Minibinder design against a Neglectibacter FeoA family protein

The site on this FeoA family protein from Neglectibacter posed a problem of mixed chemistry. Its strands, an adjoining helix and a proline-containing loop presented a largely nonpolar surface, bordered by arginine, lysine and aspartate. A binder had to cover the greasy part, satisfy any backbone polar groups it buried, and accommodate both signs of charge at the rim.

Target sequence: MNQNFQLNDLRPGQTASVSSLSVEGTMRRRLQDMGLIEGTRVECIGVSPLGDPAAYLIRGAVVALRKKDAGGIGIEGSSISRSRETSPSFSRRKGDRPAAHTVPLGTVRD

Starting design, a 75-residue minibinder: SEAEEILRMAEYFLRLAEEKGNEKLVEAYKEQIKRVKEAARSGSSRARRRIIITLLLLYAPLADEDIVVFDLDPQ

Backbone model:
Amino acid sequence: MNQNFQLNDLRPGQTASVSSLSVEGTMRRRLQDMGLIEGTRVECIGVSPLGDPAAYLIRGAVVALRKKDAGGIGIEGSSISRSRETSPSFSRRKGDRPAAHTVPLGTVRD
Amino acid sequence: SEAEEILRMAEYFLRLAEEKGNEKLVEAYKEQIKRVKEAARSGSSRARRRIIITLLLLYAPLADEDIVVFDLDPQ
């Protein structure tokens, strides 16, 4: 009954596989375009000290999602596991840069 | 140093929060600046990573968008 898990149930340091998307319209399309599809592994890497949003690692990108949006992303409860601590890399994309509200760290430096 | 880079990033975001008049974010960024200085004394890379992620999460509401993607690939 209440055995379905959602992405916002994931705690920092945990990973899980996506099982479904129930989010609406263009949000659904954007998430799918980023690779957030059934079977994709996601990791929660932090939660805002103000309680929302949370940060998720999805195919090497760090994506901030609010609770209301993460709650529309199903995860498979049996797939929840702890992340490895040995490889905390902020992966570099191969020249591929998403258009949605990217914060360029270079603006703060140099 | 990395601590100096993180402080510059935090001060940049603090200024953005001030320009938008978001008092709760202003206080949150000031707290993170204090934590960066503490982490610099300890030398903990894990603490620095957590602070960077926190700074980015505090920024997300300022972007006025439901999805915010952070590119952490440095120049």

All structures here were computed, and the effects on binding are estimates that have not been tested by experiment. In the starting model, the binder's third helix lay against the target's loop around Pro49, and its C-terminal tail ran alongside the target strand containing Val62 and Ala64. A script chose the swaps, and each mutant was built on and compared with the working design, meaning the best one up to that point.

1. The L58V mutant was predicted to be a much weaker binder than the working design. Leu58, in the binder's third helix, had rested against Pro49 and Leu50 of the target loop, and with valine no reliable bound arrangement emerged. Valine is shorter, branches close to the backbone and suits a helix less well, so it probably could not reproduce that nonpolar fit. The swap was dropped.

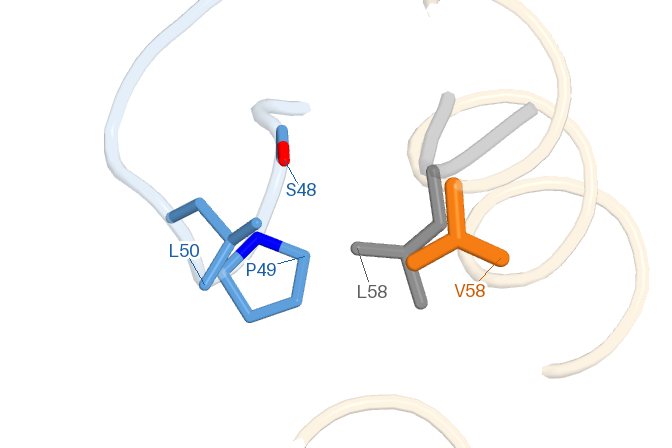
L58V beside target Ser48, Pro49 and Leu50, with the old side chain in gray, the new one in orange and target residues in blue. Each close-up shows one of several predicted models, with close polar atoms joined by dashes; some don't hold up in repeat predictions, and the text doesn't count them.

2. With F13Y installed, the binder was expected to bind about equally well. Phe13, in the binder's first helix, only grazed target Val103, and tyrosine brushed Val103 and Pro104. Such a marginal position apparently had room for a hydroxyl but no use for it. The working design stayed as it was.

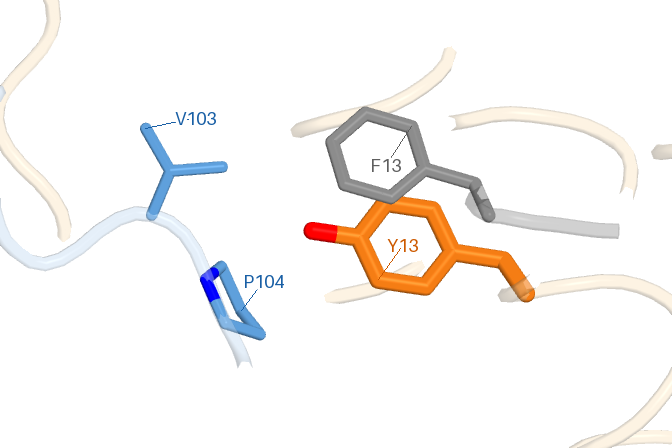
F13Y with target Val103 and Pro104.

3. R49T was evaluated next, and the resulting binder was modeled to hold the target about as tightly as the working design. In the binder's third helix, Arg49 had lain against target Pro88 and Phe90. The shorter threonine kept only Phe90, while binder Ala60 gained contact with target Pro53. Either these changes offset each other or the arginine had contributed little. The swap was not kept.

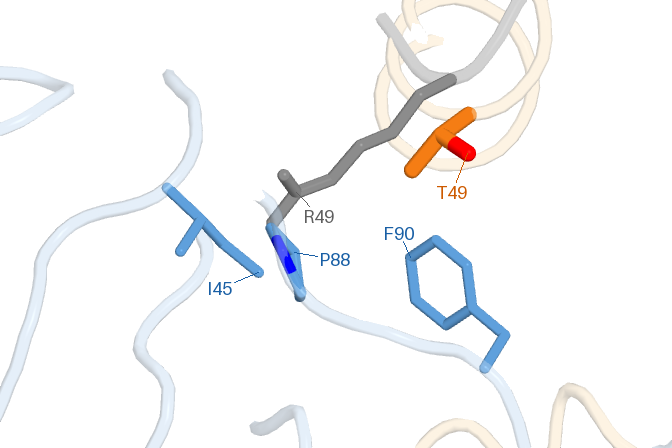
R49T with target Ile45, Pro88 and Phe90.

4. The R8Q, D73E mutant was predicted to be a weaker binder than the working design, and its placement on the target became uncertain. Binder Arg8, in the first helix, had no persistent target contact, while Asp73 in the tail had leaned on target Arg92. Glutamate keeps the charge of aspartate with slightly more reach, so the contacts offered no clear explanation. Both swaps were discarded.

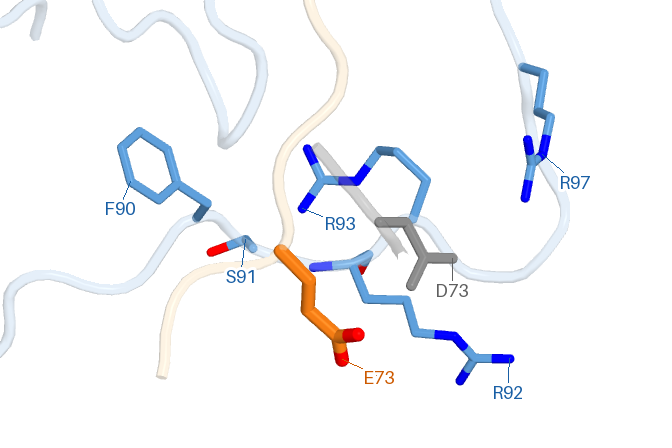
D73E with target Phe90, Ser91, Arg92, Arg93 and Arg97.

5. With R50Q and V68L installed, the binder was expected to be roughly equivalent. Position 50 in its third helix stayed clear of the target either way. In the tail, Leu68 preserved the backbone hydrogen bond to target Ala64, while its side chain met target Val103 instead of His101. Binder Ala60 also picked up target Pro53. A bond between backbones can survive a change of side chain, which may explain the tolerance. Neither swap was adopted.

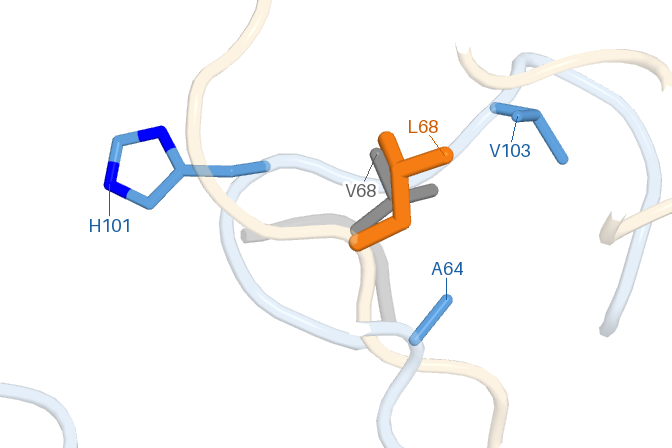
V68L with target Ala64, His101 and Val103.

6. D64G and I67M were evaluated together, and the computed binding was about as tight as that of the working design. Binder position 64 made no lasting contact before or after. Ile67 in the tail had filled a patch formed by target Met27, Arg30, Leu31, Met34 and Leu65, and the flexible methionine kept these and reached Val63. However, the binder shifted, and its Asp66 lost touch with target Met27, possibly canceling any benefit. The pair was not kept.

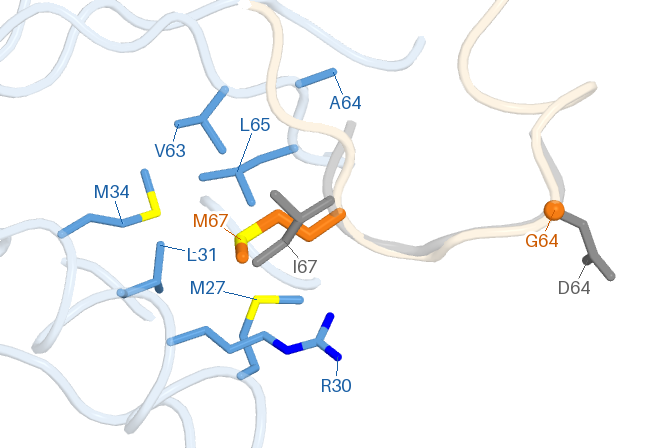
I67M and D64G with target Met27, Arg30, Leu31, Met34, Val63, Ala64 and Leu65.

7. The V69A, F70T mutant was predicted to be a weaker binder than the working design, with no dependable docking position. In the binder's tail, Val69 had lightly touched a stretch of target surface including Met34 and Val63. Phe70 had made a backbone hydrogen bond to target Val62 and covered Val62, Ala64 and Val103. Shrinking both side chains plausibly removed nonpolar cover from the strand pairing, although their effects could not be separated. Both were dropped.

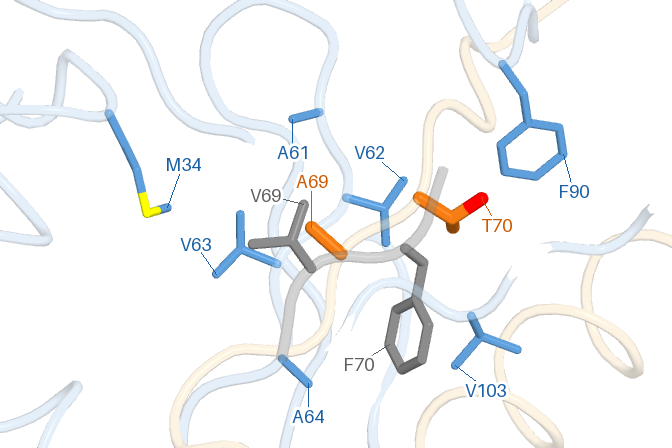
V69A and F70T with target Met34, Ala61, Val62, Val63, Ala64, Phe90 and Val103.

8. With F70Y installed, the binder was expected to be inferior, and the model could not settle on a bound position. Tyrosine retained the ring that had lain over target Val62, Ala64 and Val103, adding only a hydroxyl. That group may have been crowded or left without a partner in nonpolar surroundings. Together with the threonine mutant, this suggested a preference for a large, wholly nonpolar side chain. Phe70 stayed.

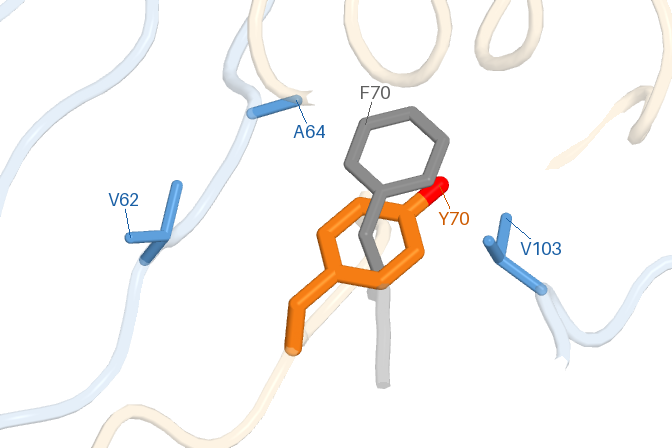
F70Y with target Val62, Ala64 and Val103.

9. L58E and I67L were evaluated as a pair, and the result was a far looser predicted binder that could not be placed reliably. Glutamate put a charge where binder Leu58 had met target Pro49 and Leu50, and leucine changed the branching of the side chain facing the target's Met27 patch. The charge was the likelier problem, given the earlier sensitivity of position 58, but I67L was not tested alone. Neither was retained.

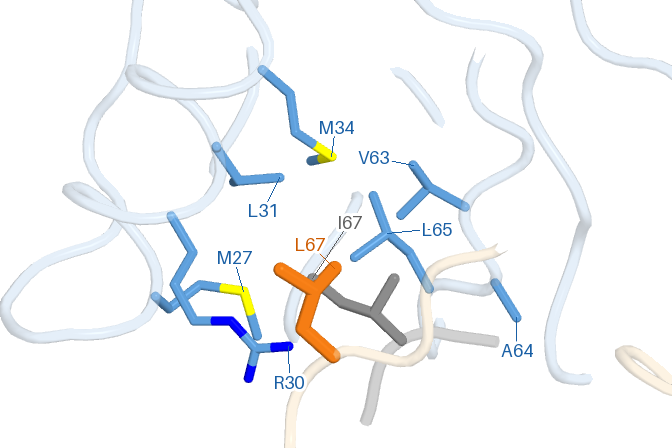
I67L with target Met27, Arg30, Leu31, Met34, Val63, Ala64 and Leu65.

10. The A28H, E65L, V68L mutant was predicted to be a much weaker binder than the working design and gave no trustworthy complex. Binder Ala28, in the second helix, had no regular target contact. E65L removed a salt bridge to target Arg30, and V68L altered the residue paired with target Ala64. Since V68L had been tolerated in mutant 5, the bulkier histidine or the lost salt bridge seemed more suspect. All three were set aside.

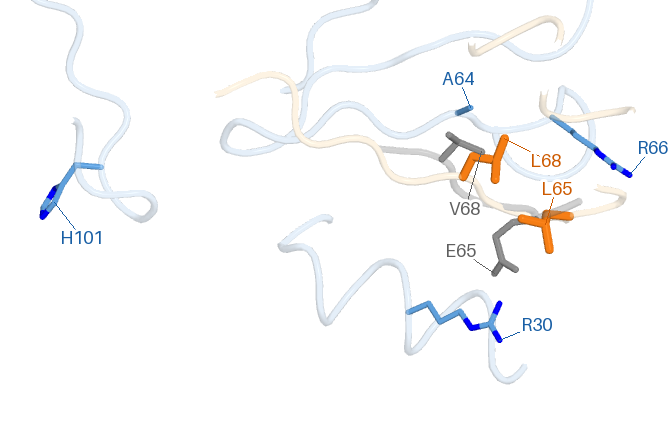
V68L and E65L with target Arg30, Ala64, Arg66 and His101.

11. With L25H, R35K and P61S installed, the binder was expected to be superior. In its second helix, His25 lay against target Leu50 as leucine had, and position 35 remained away from the target. Ser61, in the third helix, brushed target Asp52 and Pro53, where proline had made no steady contact. The binder shifted, bringing its Ala28 onto target Leu50 and its Asp64 into a salt bridge with target Arg66. Removing proline may have let the helix end relax, but no swap could be credited individually. This mutant became the working design.

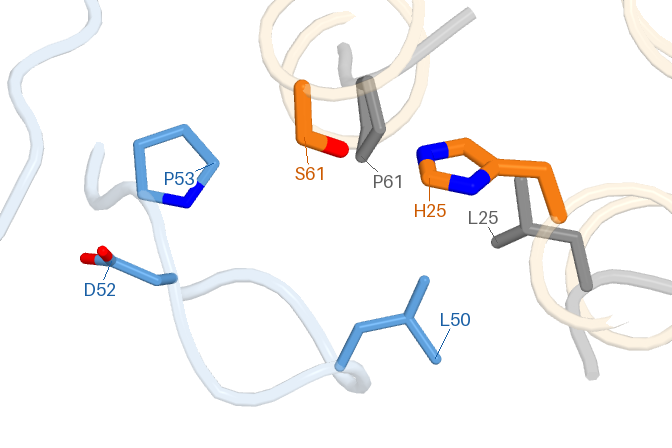
L25H and P61S with target Leu50, Asp52 and Pro53.

12. D64G and E65L were evaluated on this new background, and the resulting binder was predicted to be tighter. Gly64 gave up the salt bridge to target Arg66 and only skimmed it. Binder Glu65 had by now merely grazed Arg66, whereas the leucine replacing it formed a hydrogen bond to that residue through its backbone. Binder Ile67 gained target Val63, and binder Asp66 lost target Met27. Glycine's flexibility may have helped the loop settle, though the pair was not separated. Both swaps were carried forward.

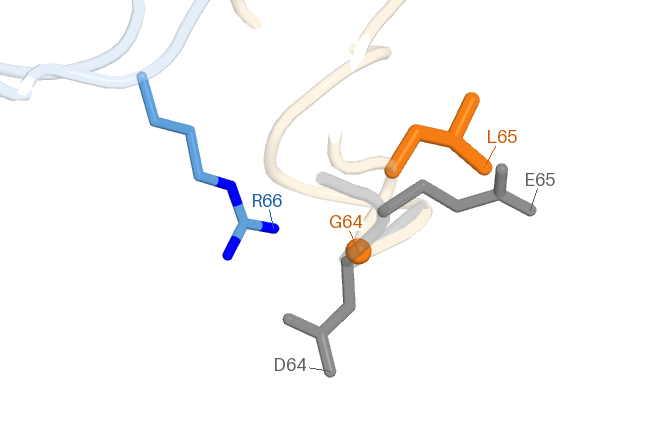
E65L and D64G with target Arg66.

13. The L58S mutant was predicted to be a far weaker binder than the working design. Binder Leu58 still rested on target Pro49 and Leu50, and with serine the binding geometry was left unresolved. A small polar side chain would be expected to leave that greasy loop surface uncovered. Leucine was kept.

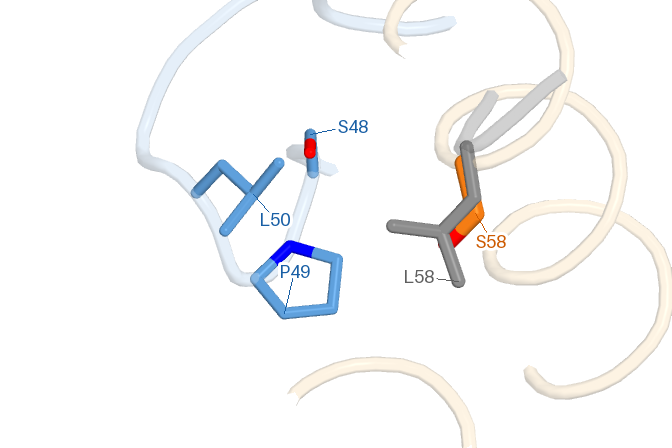
L58S with target Ser48, Pro49 and Leu50.

14. With L58Y installed, the binder was expected to be greatly inferior, and no convincing complex formed. Tyrosine offered ample nonpolar surface for target Pro49 and Leu50, but as a long, rigid ring. Smaller, polar, charged and now larger replacements had all fared poorly, suggesting that this spot required the shape of leucine as well as its hydrophobicity. The swap was dropped.

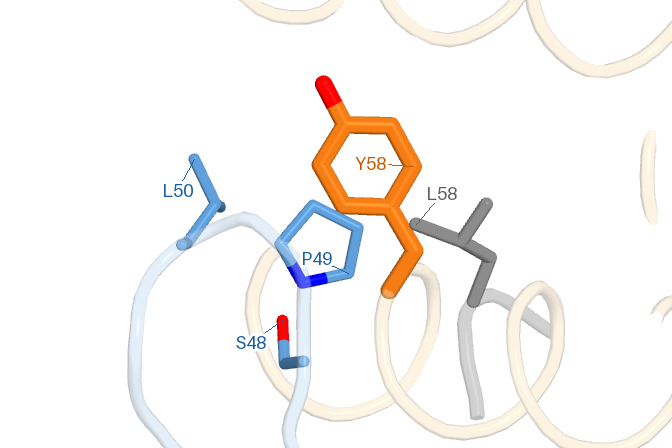
L58Y with target Ser48, Pro49 and Leu50.

15. Y12P, S61N and D66N were evaluated together, and the modeled binding was much looser, with no well-defined placement. Binder Tyr12 had just touched target Pro104, and binder Ser61 had skimmed Asp52 and Pro53. Binder Asp66 had sat near the like charge of target Asp69, a repulsion that asparagine should have eased. Proline in the middle of the first helix may instead have disturbed the binder's fold, though this was not isolated. None was kept.

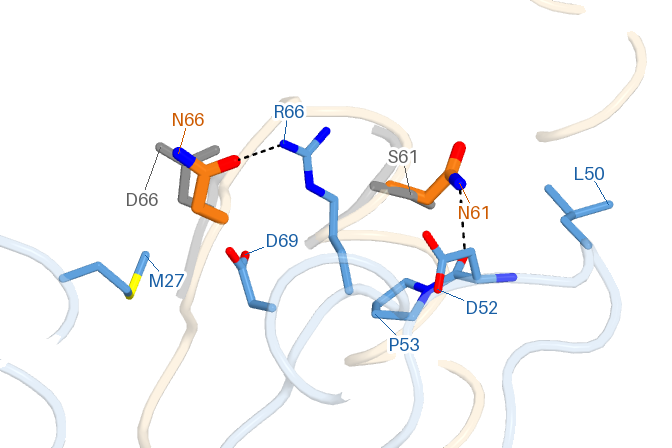
D66N and S61N with target Met27, Leu50, Asp52, Pro53, Arg66 and Asp69.

16. The I67M mutant was predicted to be a stronger binder than the working design. Methionine contacted the same target residues as isoleucine: Met27, Arg30, Leu31, Met34, Val63 and Leu65. Elsewhere, binder Tyr59 gained packing and a hydrogen bond with target His101, and binder Leu65 met target Asp110. The unbranched side chain may have fitted the patch more comfortably and let its neighbors adjust. The swap had brought no net gain alongside D64G in mutant 6, so its value seemed to depend on the surrounding design. It was carried forward.

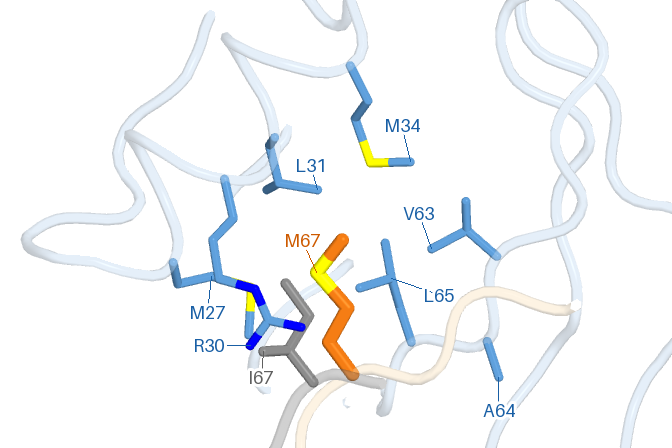
I67M with target Met27, Arg30, Leu31, Met34, Val63, Ala64 and Leu65.

17. With V68L and D71P installed, the binder was expected to be superior. Leu68 kept the backbone bond to target Ala64 but lost valine's contact with Val108. Pro71 gave up aspartate's salt bridges to target Arg97 and Arg109 and its backbone bond to Thr107. The binder shifted, its first helix left target Pro104 and Leu105, and its Asp66 gained a salt bridge to target Lys68 while lying near Asp69. With so much lost, the contacts did not readily explain the gain, although proline may have stiffened the tail in a useful shape. Both swaps entered the working design.

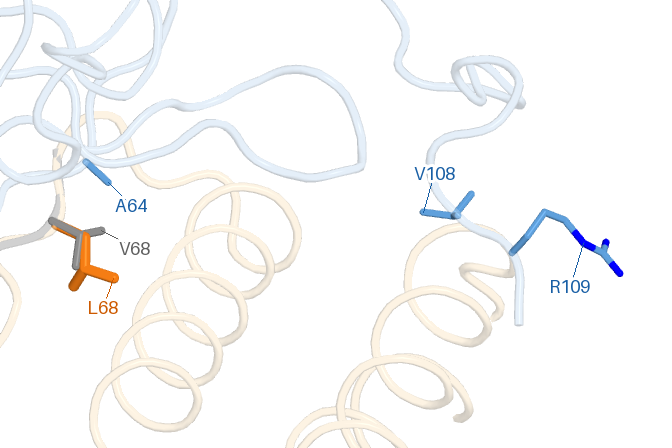
V68L with target Ala64, Val108 and Arg109.

18. D66W was evaluated alone, and the resulting binder was predicted to be far looser than the working design. Binder Asp66 had formed salt bridges with target Arg66 and Lys68, despite the nearby Asp69. Tryptophan merely lay against Arg66, while binder Val69 gained contact with target Met34. The added packing apparently could not replace charge pairing at this polar rim. Aspartate was retained.

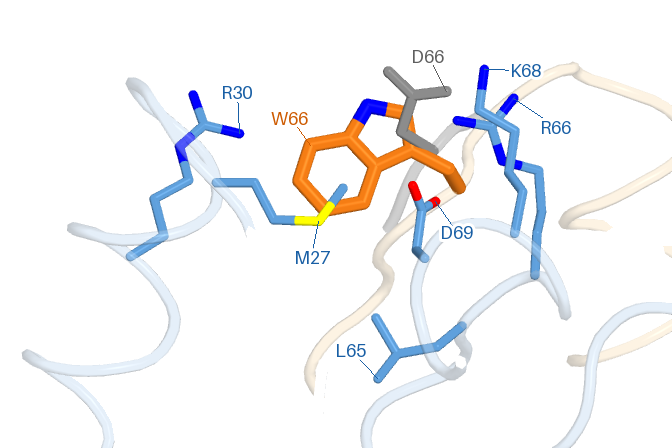
D66W with target Met27, Arg30, Leu65, Arg66, Lys68 and Asp69.

19. The A28H, R50Q mutant was predicted to be a much weaker binder than the working design, and its position on the target was unclear. Neither binder residue had a steady target contact at this stage, so direct contacts did not explain the loss. R50Q had been tolerated in mutant 5, whereas both mutants containing A28H fared very poorly. Histidine may have crowded the binder's helices or the nearby target Leu50, but it was never tested alone. Neither swap was kept.

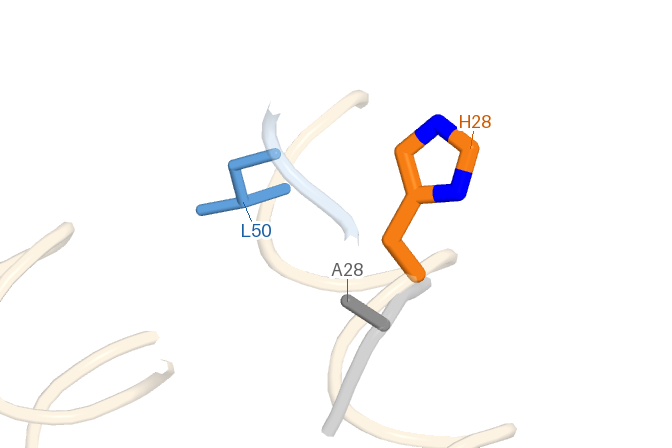
A28H with target Leu50.

The best design overall was mutant 17, which carried L25H, R35K, P61S, D64G, E65L, I67M, V68L and D71P. It was predicted to bind far better than the starting design, and its interface was modeled with confidence.

Final design: SEAEEILRMAEYFLRLAEEKGNEKHVEAYKEQIKKVKEAARSGSSRARRRIIITLLLLYASLAGLDMLVFPLDPQ

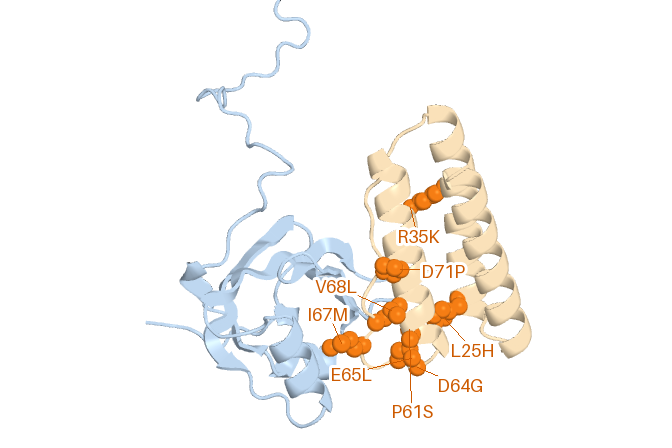
The whole final complex, with the target in pale blue, the binder in pale orange and side chains that differ from the start as orange spheres.

The predictions favored a binder that gripped the target's loop with nonpolar helix residues. Binder Leu58 on target Pro49 and Leu50 accepted none of the replacements tried. Beside it, binder Leu57 covered the surface from target Val47 to Ala55, Thr54 met Pro49, and Ile53 met Ile45, although these three were never varied. Binder Lys24 and His25 also lay against target Leu50.

Along the target's strand, the models favored backbone pairing from binder Leu68 and Phe70 to target Ala64 and Val62, flanked by nonpolar Val69 and Leu72. Position 70 did best with phenylalanine, and position 67 with a flexible methionine in the patch of target Met27, Leu31, Met34, Val63 and Leu65. At the rim, they favored aspartate at binder position 66, facing target Arg66 and Lys68. Salt bridges from binder positions 64 and 71, and many contacts with the target's C-terminal stretch, appeared dispensable.

The predictions argued against changing the size or polarity of binder Leu58, adding a hydroxyl at position 70, or trading the charge at position 66 for aromatic bulk. Less directly, because they were tested only alongside other swaps, histidine at position 28 and proline within the first helix also looked best avoided.